# Design review: a minibinder against bacterial glutaredoxin

The starting design is a 72-residue helical minibinder that sits against a bacterial glutaredoxin through its N-terminal loop and its first and third helices.

Target: MSARVLMYCTGSCPYCHAADRLLALKGVTDIERVRVDLEPARRAEMRQKSGRSSVPQIWIGDRHIGGSDDLHDLEDSGQLDPLLAKAP

Starting design: EPIPNAGGISDADYVRIIVRRFFRRQRRRGLAAETPELRRRVEAVARRVLRIEINRNFYELSKRVFAEMDAQ

Modelled complex:
């Protein structure tokens, strides 16, 4: 059963690609990708929800993870797999 | 739709991100702080790994670099 993930991103962002590859490696198939370069109004949405202005911004279930560094920190500490297993 | 255009990410971008992740990992593990010499060593390893790897999967590239650095 795949975790529900939301990621605000752009097409040319290296950190966005890094996050995307890690999620793909984990077998996450339920990813909503919000392209703020294609839908500029959604950047304000990202700022409001995350308190941040930079991409990527990632949620696993209802939990705001942060950006690419934050996602990879969870992986490096062994916390990402359990978190993905708990997200409906 | 998936994030397109991996071709828009330069080798320099890959190296910068890998090196940044390496030092975040070292800090969390309580290991040696970043020095210009250590940074240059990590960069050199990252550039070599990029020349060898056909697949530009950032996660796999980083793991390869980390393993080589750990072996030193």
């Amino acid at each position: 059963m795949s975790a529900r993930v939301l990621m605000y991103c752009t097409g040319s962002c290296p950190y966005c690609h890094a996050a995307d590859r890690l999620l793909a490696l984990k077998g996450v198939t339920d990813i909503e990708r919000v392209r703020v370069d294609l839908e500029p109004a959604r950047r304000a949405e990202m700022r409001q929800k995350s308190g941040r202005s930079s991409v990527p911004q990632i949620w696993i279930g209802d939990r705001h993870i942060g950006g690419s560094d934050d996602l990879h920190d969870l992986e490096d500490s062994g916390q990402l797999d359990p978190l993905l297993a708990k997200a409906p | 739709e998936p994030i397109p255009n991996a071709g828009g990410i330069s080798d320099a971008d890959y190296v910068r991100i890998i090196v940044r992740r390496f030092f975040r990992r070292q800090r969390r593990r309580g290991l040696a702080a970043e020095t210009p010499e250590l940074r240059r060593r990590v960069e050199a390893v990252a550039r070599r790994v990029l020349r060898i790897e056909i697949n530009r999967n950032f996660y796999e590239l980083s793991k390869r670099v980390f393993a080589e650095m750990d072996a030193q």

The binder's loop lies near target Cys16 and His17. Helix 1 runs from target Pro14 and Tyr15 to an acidic patch formed by Asp69, Asp73 and Asp76, while helix 3 meets target Ala18, Leu22, Leu25 and His72. All structures and binding effects here are computed, not measured, and may be mistaken. Each mutant is built on and compared with the reference, the best design so far.

## Helix 1, the acidic patch and nearby contacts

R24Y replaces a helix 1 arginine that forms salt bridges with target Asp69 and Asp73. The mutant ranks lower. It yields no reliable pose, but lost charge pairing may be a cost that nothing here offsets.

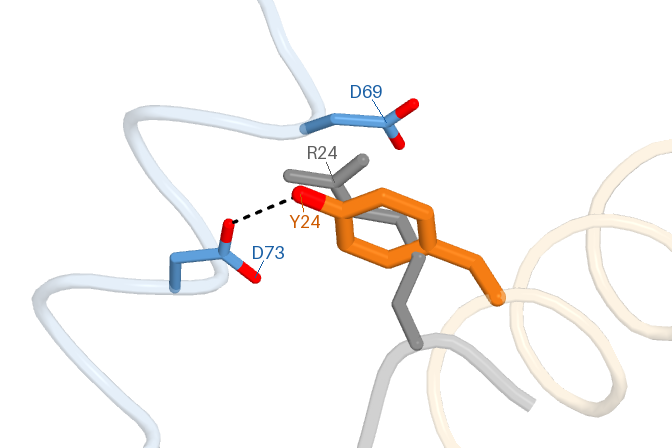
R24Y beside target Asp69 and Asp73, with the old side chain gray, the new one orange and target residues blue. In every panel, a dashed line is a polar contact in that particular model; the text goes by what most predictions agree on, which may be fewer bonds.

R20N+N57H changes binder Arg20, which rests on target Tyr15 and pairs with Asp69, and binder Asn57, a loop residue grazing target Arg21. Predicted affinity is about the same, so the reference stays. The contacts do not explain why removing the salt bridge is tolerated.

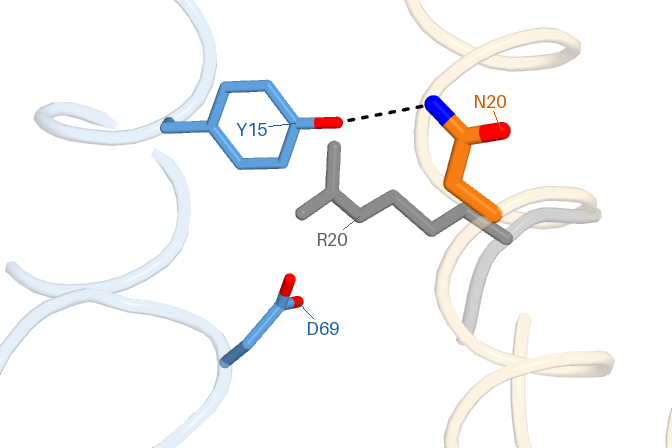
R20N with target Tyr15 and Asp69.

D13A+R21A+R24L alters helix 1, where Asp13 touches target Pro14, Arg21 meets target His72 and Asp76, and Arg24 pairs with target Asp69 and Asp73. The combination is predicted to diminish binding. Less positive charge facing the acidic patch is a plausible cause, though no mutation is isolated.

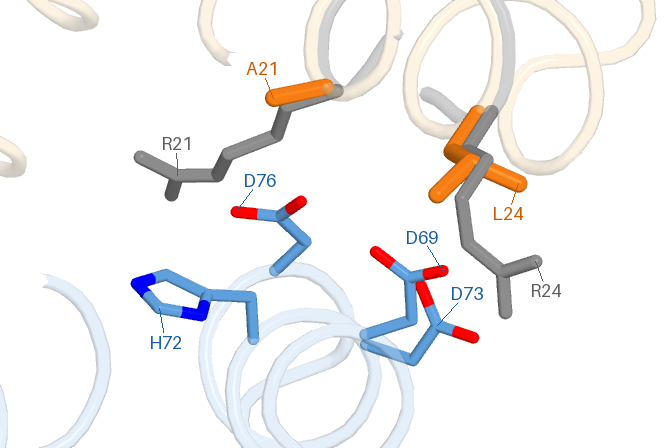
R21A+R24L laid onto the reference pose, near target Asp69, His72, Asp73 and Asp76.

F58W enlarges a helix 3 ring that lies against target Ala18 and His72. The ranking is essentially unchanged, and binder Phe58 stays. Tryptophan's placement is uncertain, but the site seems to tolerate another aromatic residue.

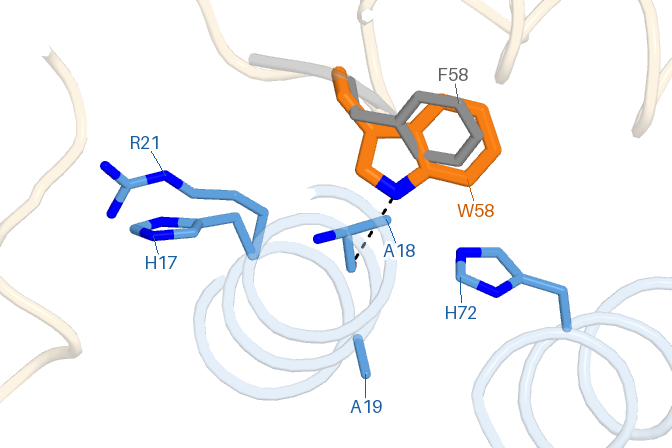
F58W among target His17, Ala18, Arg21 and His72.

In P2Y+N5S+R28Y, the binder's loop residues Pro2 and Asn5 only brush the target, the former at Arg33 and the latter at Gly11 and His17, while Arg28 of helix 1 pairs with target Asp76. This mutant is predicted to bind more weakly. Losing that salt bridge may matter, but so may the loop mutations.

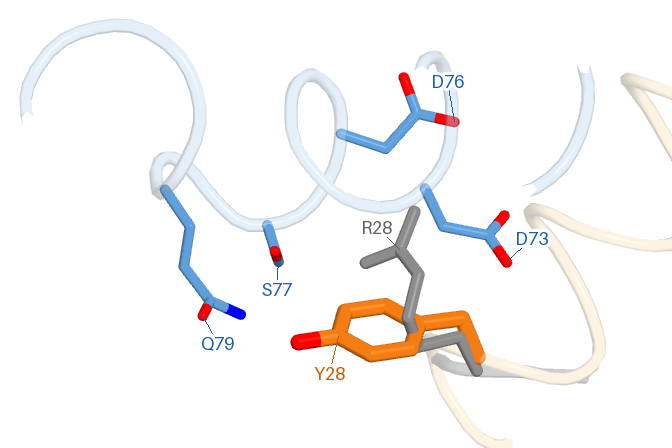
R28Y laid onto the reference pose, near target Asp73 and Asp76.

I17M+R24Y changes Ile17 of helix 1, which contacts target Pro14 and Tyr15, along with the arginine that pairs with target Asp69 and Asp73. It ranks higher and becomes the reference. Binder Met17 keeps the same partners, and Tyr24 lies against both aspartates, hydrogen-bonding to Asp73. Binder Arg21 gains a salt bridge to target Asp73, while binder Arg28 loses its bridge to Asp76. Since R24Y alone ranks lower, the flexible methionine may let the helix settle in a way that suits tyrosine. I17M alone is untested.

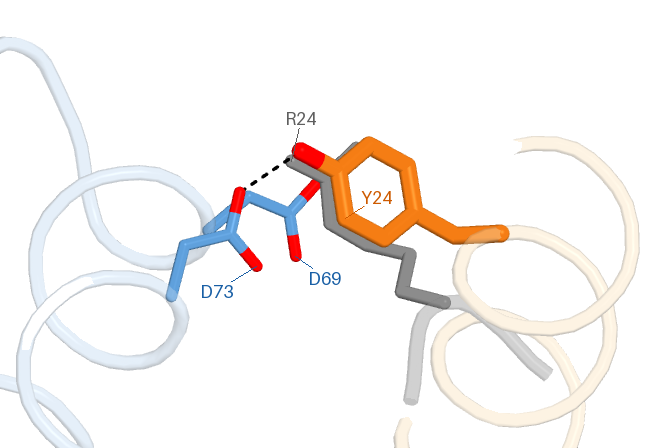
R24Y, within I17M+R24Y, beside target Asp69 and Asp73.

## The N-terminal loop

I3P puts proline in place of a loop isoleucine that contacts target Gly11, Cys16 and Asp20. The mutation is predicted to boost binding and is carried forward. Binder Pro3 only skims target Asp20 and Arg33, but its neighbour Pro4 now meets target Met7 and Cys16 and hydrogen-bonds through its backbone to His17. Consecutive prolines restrict the backbone, which may hold the loop in a shape that fits.

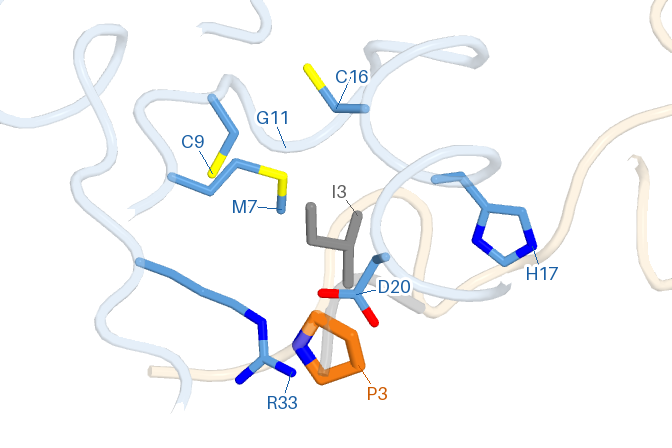
I3P near target Gly11, Cys16, Asp20 and Arg33.

N5H replaces binder Asn5, which now rests on target Ser12 and His17 and hydrogen-bonds to the backbone at Gly11 and Cys13. Predicted affinity is far lower. No dependable pose emerges, but a bulkier ring probably cannot fit where the small amide reaches the target's backbone.

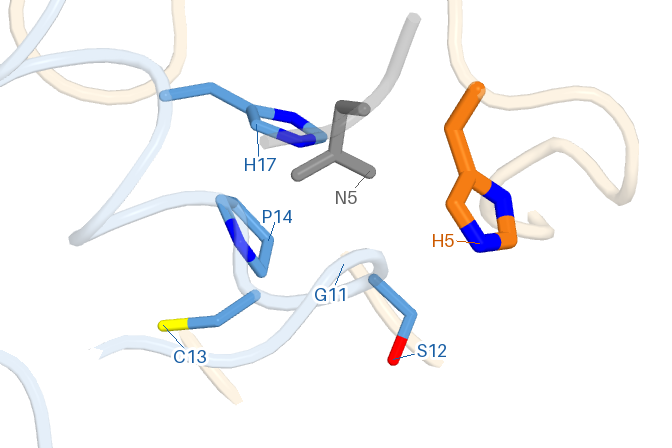
N5H with target Gly11, Ser12, Cys13 and His17.

P4W+N5S+R21S changes that same asparagine, along with binder Pro4, which lies against target Met7, Cys9, Cys16 and Asp20, and binder Arg21, which pairs across the acidic patch. The mutant ranks far lower. Crowding in the loop, lost hydrogen bonding and lost charge could each contribute.

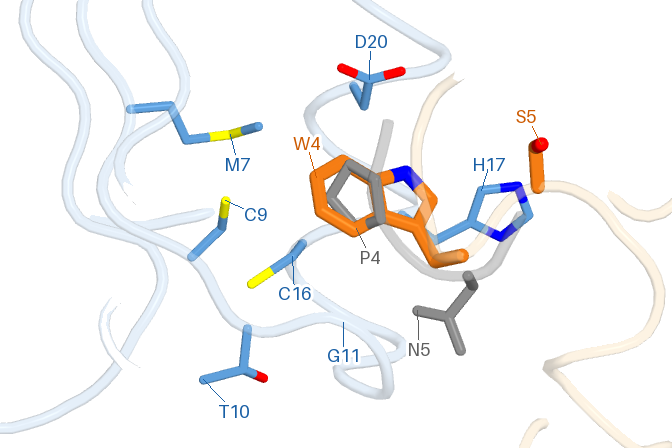
P4W+N5S near target Met7, Cys9, Gly11, Cys16 and His17.

## Helix 1 and the start of helix 3

R20W+N57E replaces binder Arg20, which hydrogen-bonds to target Tyr15 and pairs with Asp69, and binder Asn57, now hydrogen-bonded to the backbone of target Arg21. The mutant is predicted to bind much more weakly. Because R20N+N57H is tolerated in the starting design, arginine loss may not be the whole explanation; tryptophan's bulk or the added negative charge could also count.

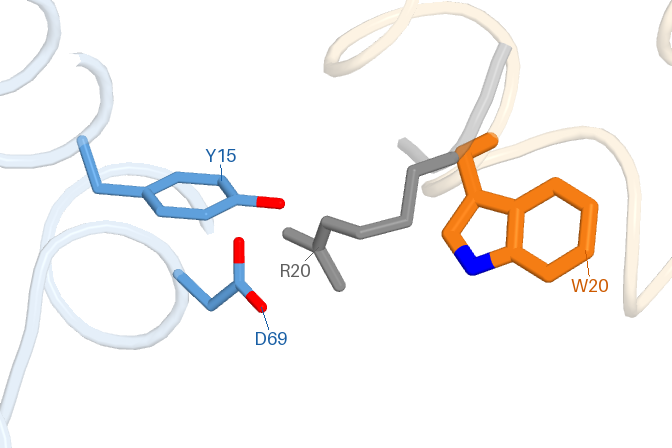
R20W beside target Tyr15 and Asp69.

P3R+R20K+E60D alters binder Pro3, which lightly touches target Asp20 and Arg33, binder Arg20 at target Tyr15 and Asp69, and Glu60 of helix 3, which leans on target Leu25. It ranks far below the reference. Lysine and aspartate preserve charge, so shorter reach or a looser loop may be responsible, although the effects cannot be separated.

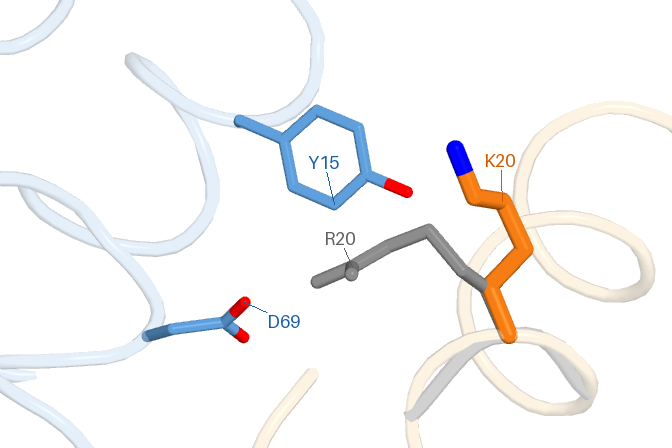
R20K laid onto the reference pose, with target Tyr15 and Asp69.

Y24W exchanges the binder tyrosine that lies on target Asp69 and hydrogen-bonds to Asp73. Predicted affinity is lower. Tryptophan touches both and also Asp70, but lacks the hydrogen bond. The pose shifts, and although binder Arg28 gains a salt bridge to target Asp70, binder Pro4 leaves target Met7 and Cys16. The larger ring seems to be accommodated at the loop's expense.

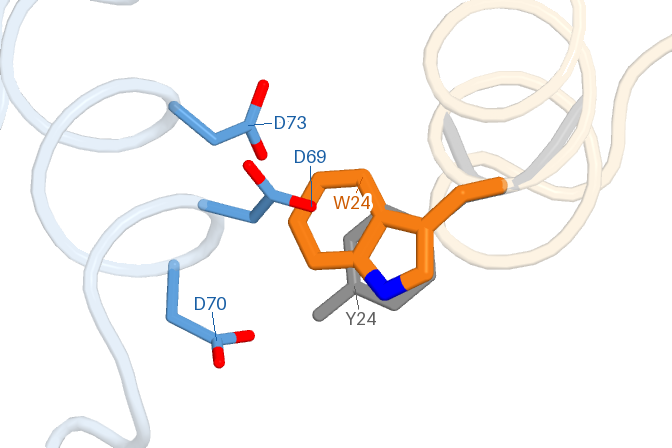
Y24W with target Asp69, Asp70 and Asp73, the old binder laid onto the new pose.

## The binder's loops and helix 3

E1G removes the side chain of the binder's first residue, which touches target Arg33 and hydrogen-bonds to it through its own backbone. This mutant is predicted to bind more tightly and becomes the reference. Binder Gly1 bonds backbone to backbone with Arg33, and binder Pro2 reaches target Arg35 and Leu38, though binder Pro4 loses its hydrogen bond to target His17. Glycine's flexibility may let the terminus lie closer.

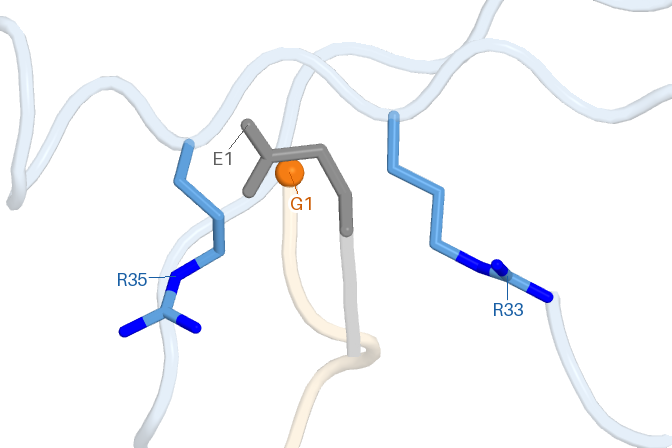
E1G near target Arg33 and Arg35.

P4V+R16A+N57R changes binder Pro4, seated on target Met7, Cys16, His17 and Asp20. It also changes Arg16 of helix 1, which grazes target Pro14 and Tyr15, and binder Asn57, which grazes target Arg21 and Leu25. Together they are predicted to diminish binding greatly. Losing the well-seated proline is a reasonable suspect, but so is placing an arginine beside target Arg21.

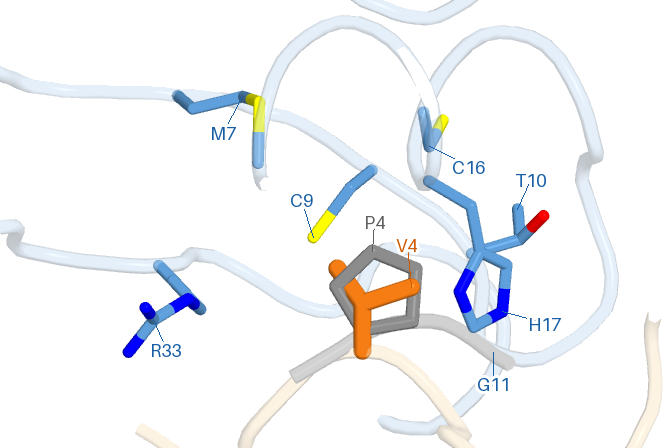
P4V among target Met7, Cys9, Cys16 and His17.

I9L+N57H+E60H replaces binder Ile9, a loop residue on target Pro14 and His17, and binder Asn57 and Glu60, both in faint contact around target Leu25. The mutant ranks higher and is kept. Binder Leu9 retains the same partners, His57 lies against target Arg21 and Leu25 while hydrogen-bonding to the former's backbone, and binder His60 also meets Leu25. Binder Pro4 regains its bond to target His17, while binder Pro2 loses its new contacts. Better coverage of Leu25 may help, but no single mutation can take the credit.

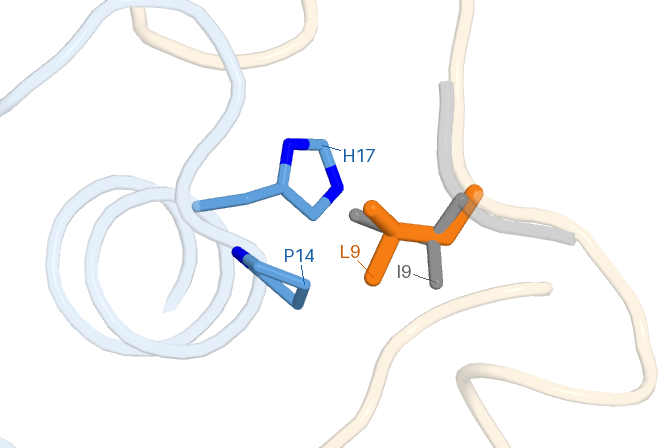
I9L beside target Pro14 and His17.

F58I substitutes a branched aliphatic side chain for the binder ring on target Ala18 and His72. Predicted affinity is much lower, and no trustworthy pose results. With tryptophan tolerated earlier, the likely requirement is a broad aromatic face.

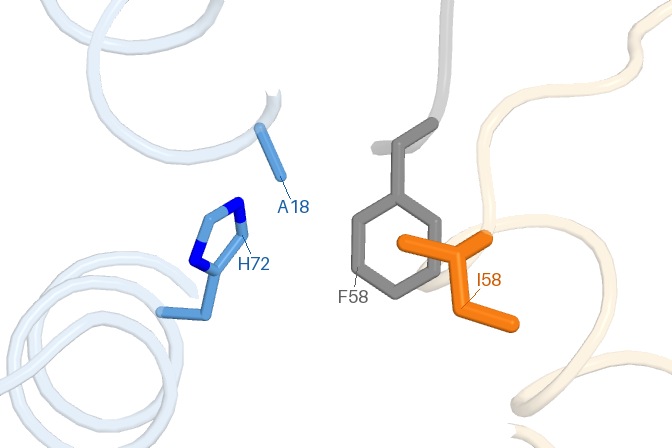
F58I with target Ala18 and His72.

## The interface as a whole

The best design carries E1G+I3P+I9L+I17M+R24Y+N57H+E60H. It ranks far higher than the start, and its interface is predicted with confidence.

Final design: GPPPNAGGLSDADYVRMIVRRFFYRQRRRGLAAETPELRRRVEAVARRVLRIEINRHFYHLSKRVFAEMDAQ

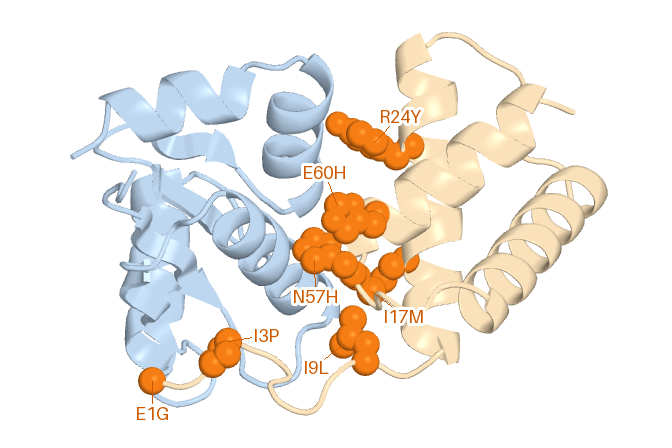
The final complex, with the target pale blue, the binder pale orange and side chains that differ from the start as orange spheres.

In the binder's N-terminal loop, the predictions favor Gly1 beside target Arg33, a Pro3–Pro4 pair that seats Pro4 near target Met7 and Cys16, and the small amide of Asn5 against the target's backbone. Nonpolar Leu9 and Met17 on the binder cover the area around target Pro14.

Along helix 1, they favor arginines facing the acidic patch, with binder Arg20 and Arg21 joined by Arg25 and Arg28 in the final model, and Tyr24 when Met17 accompanies it. Around helix 3, they favor an aromatic residue at binder position 58, with the rings of His57, Tyr59 and His60 surrounding target Leu25.

The predictions argue against histidine at binder position 5, tryptophan at 24 and isoleucine at 58. On the less direct evidence of combined mutations, they also disfavor replacing Pro3 or Pro4 and stripping positive charge from binder positions 21 and 28.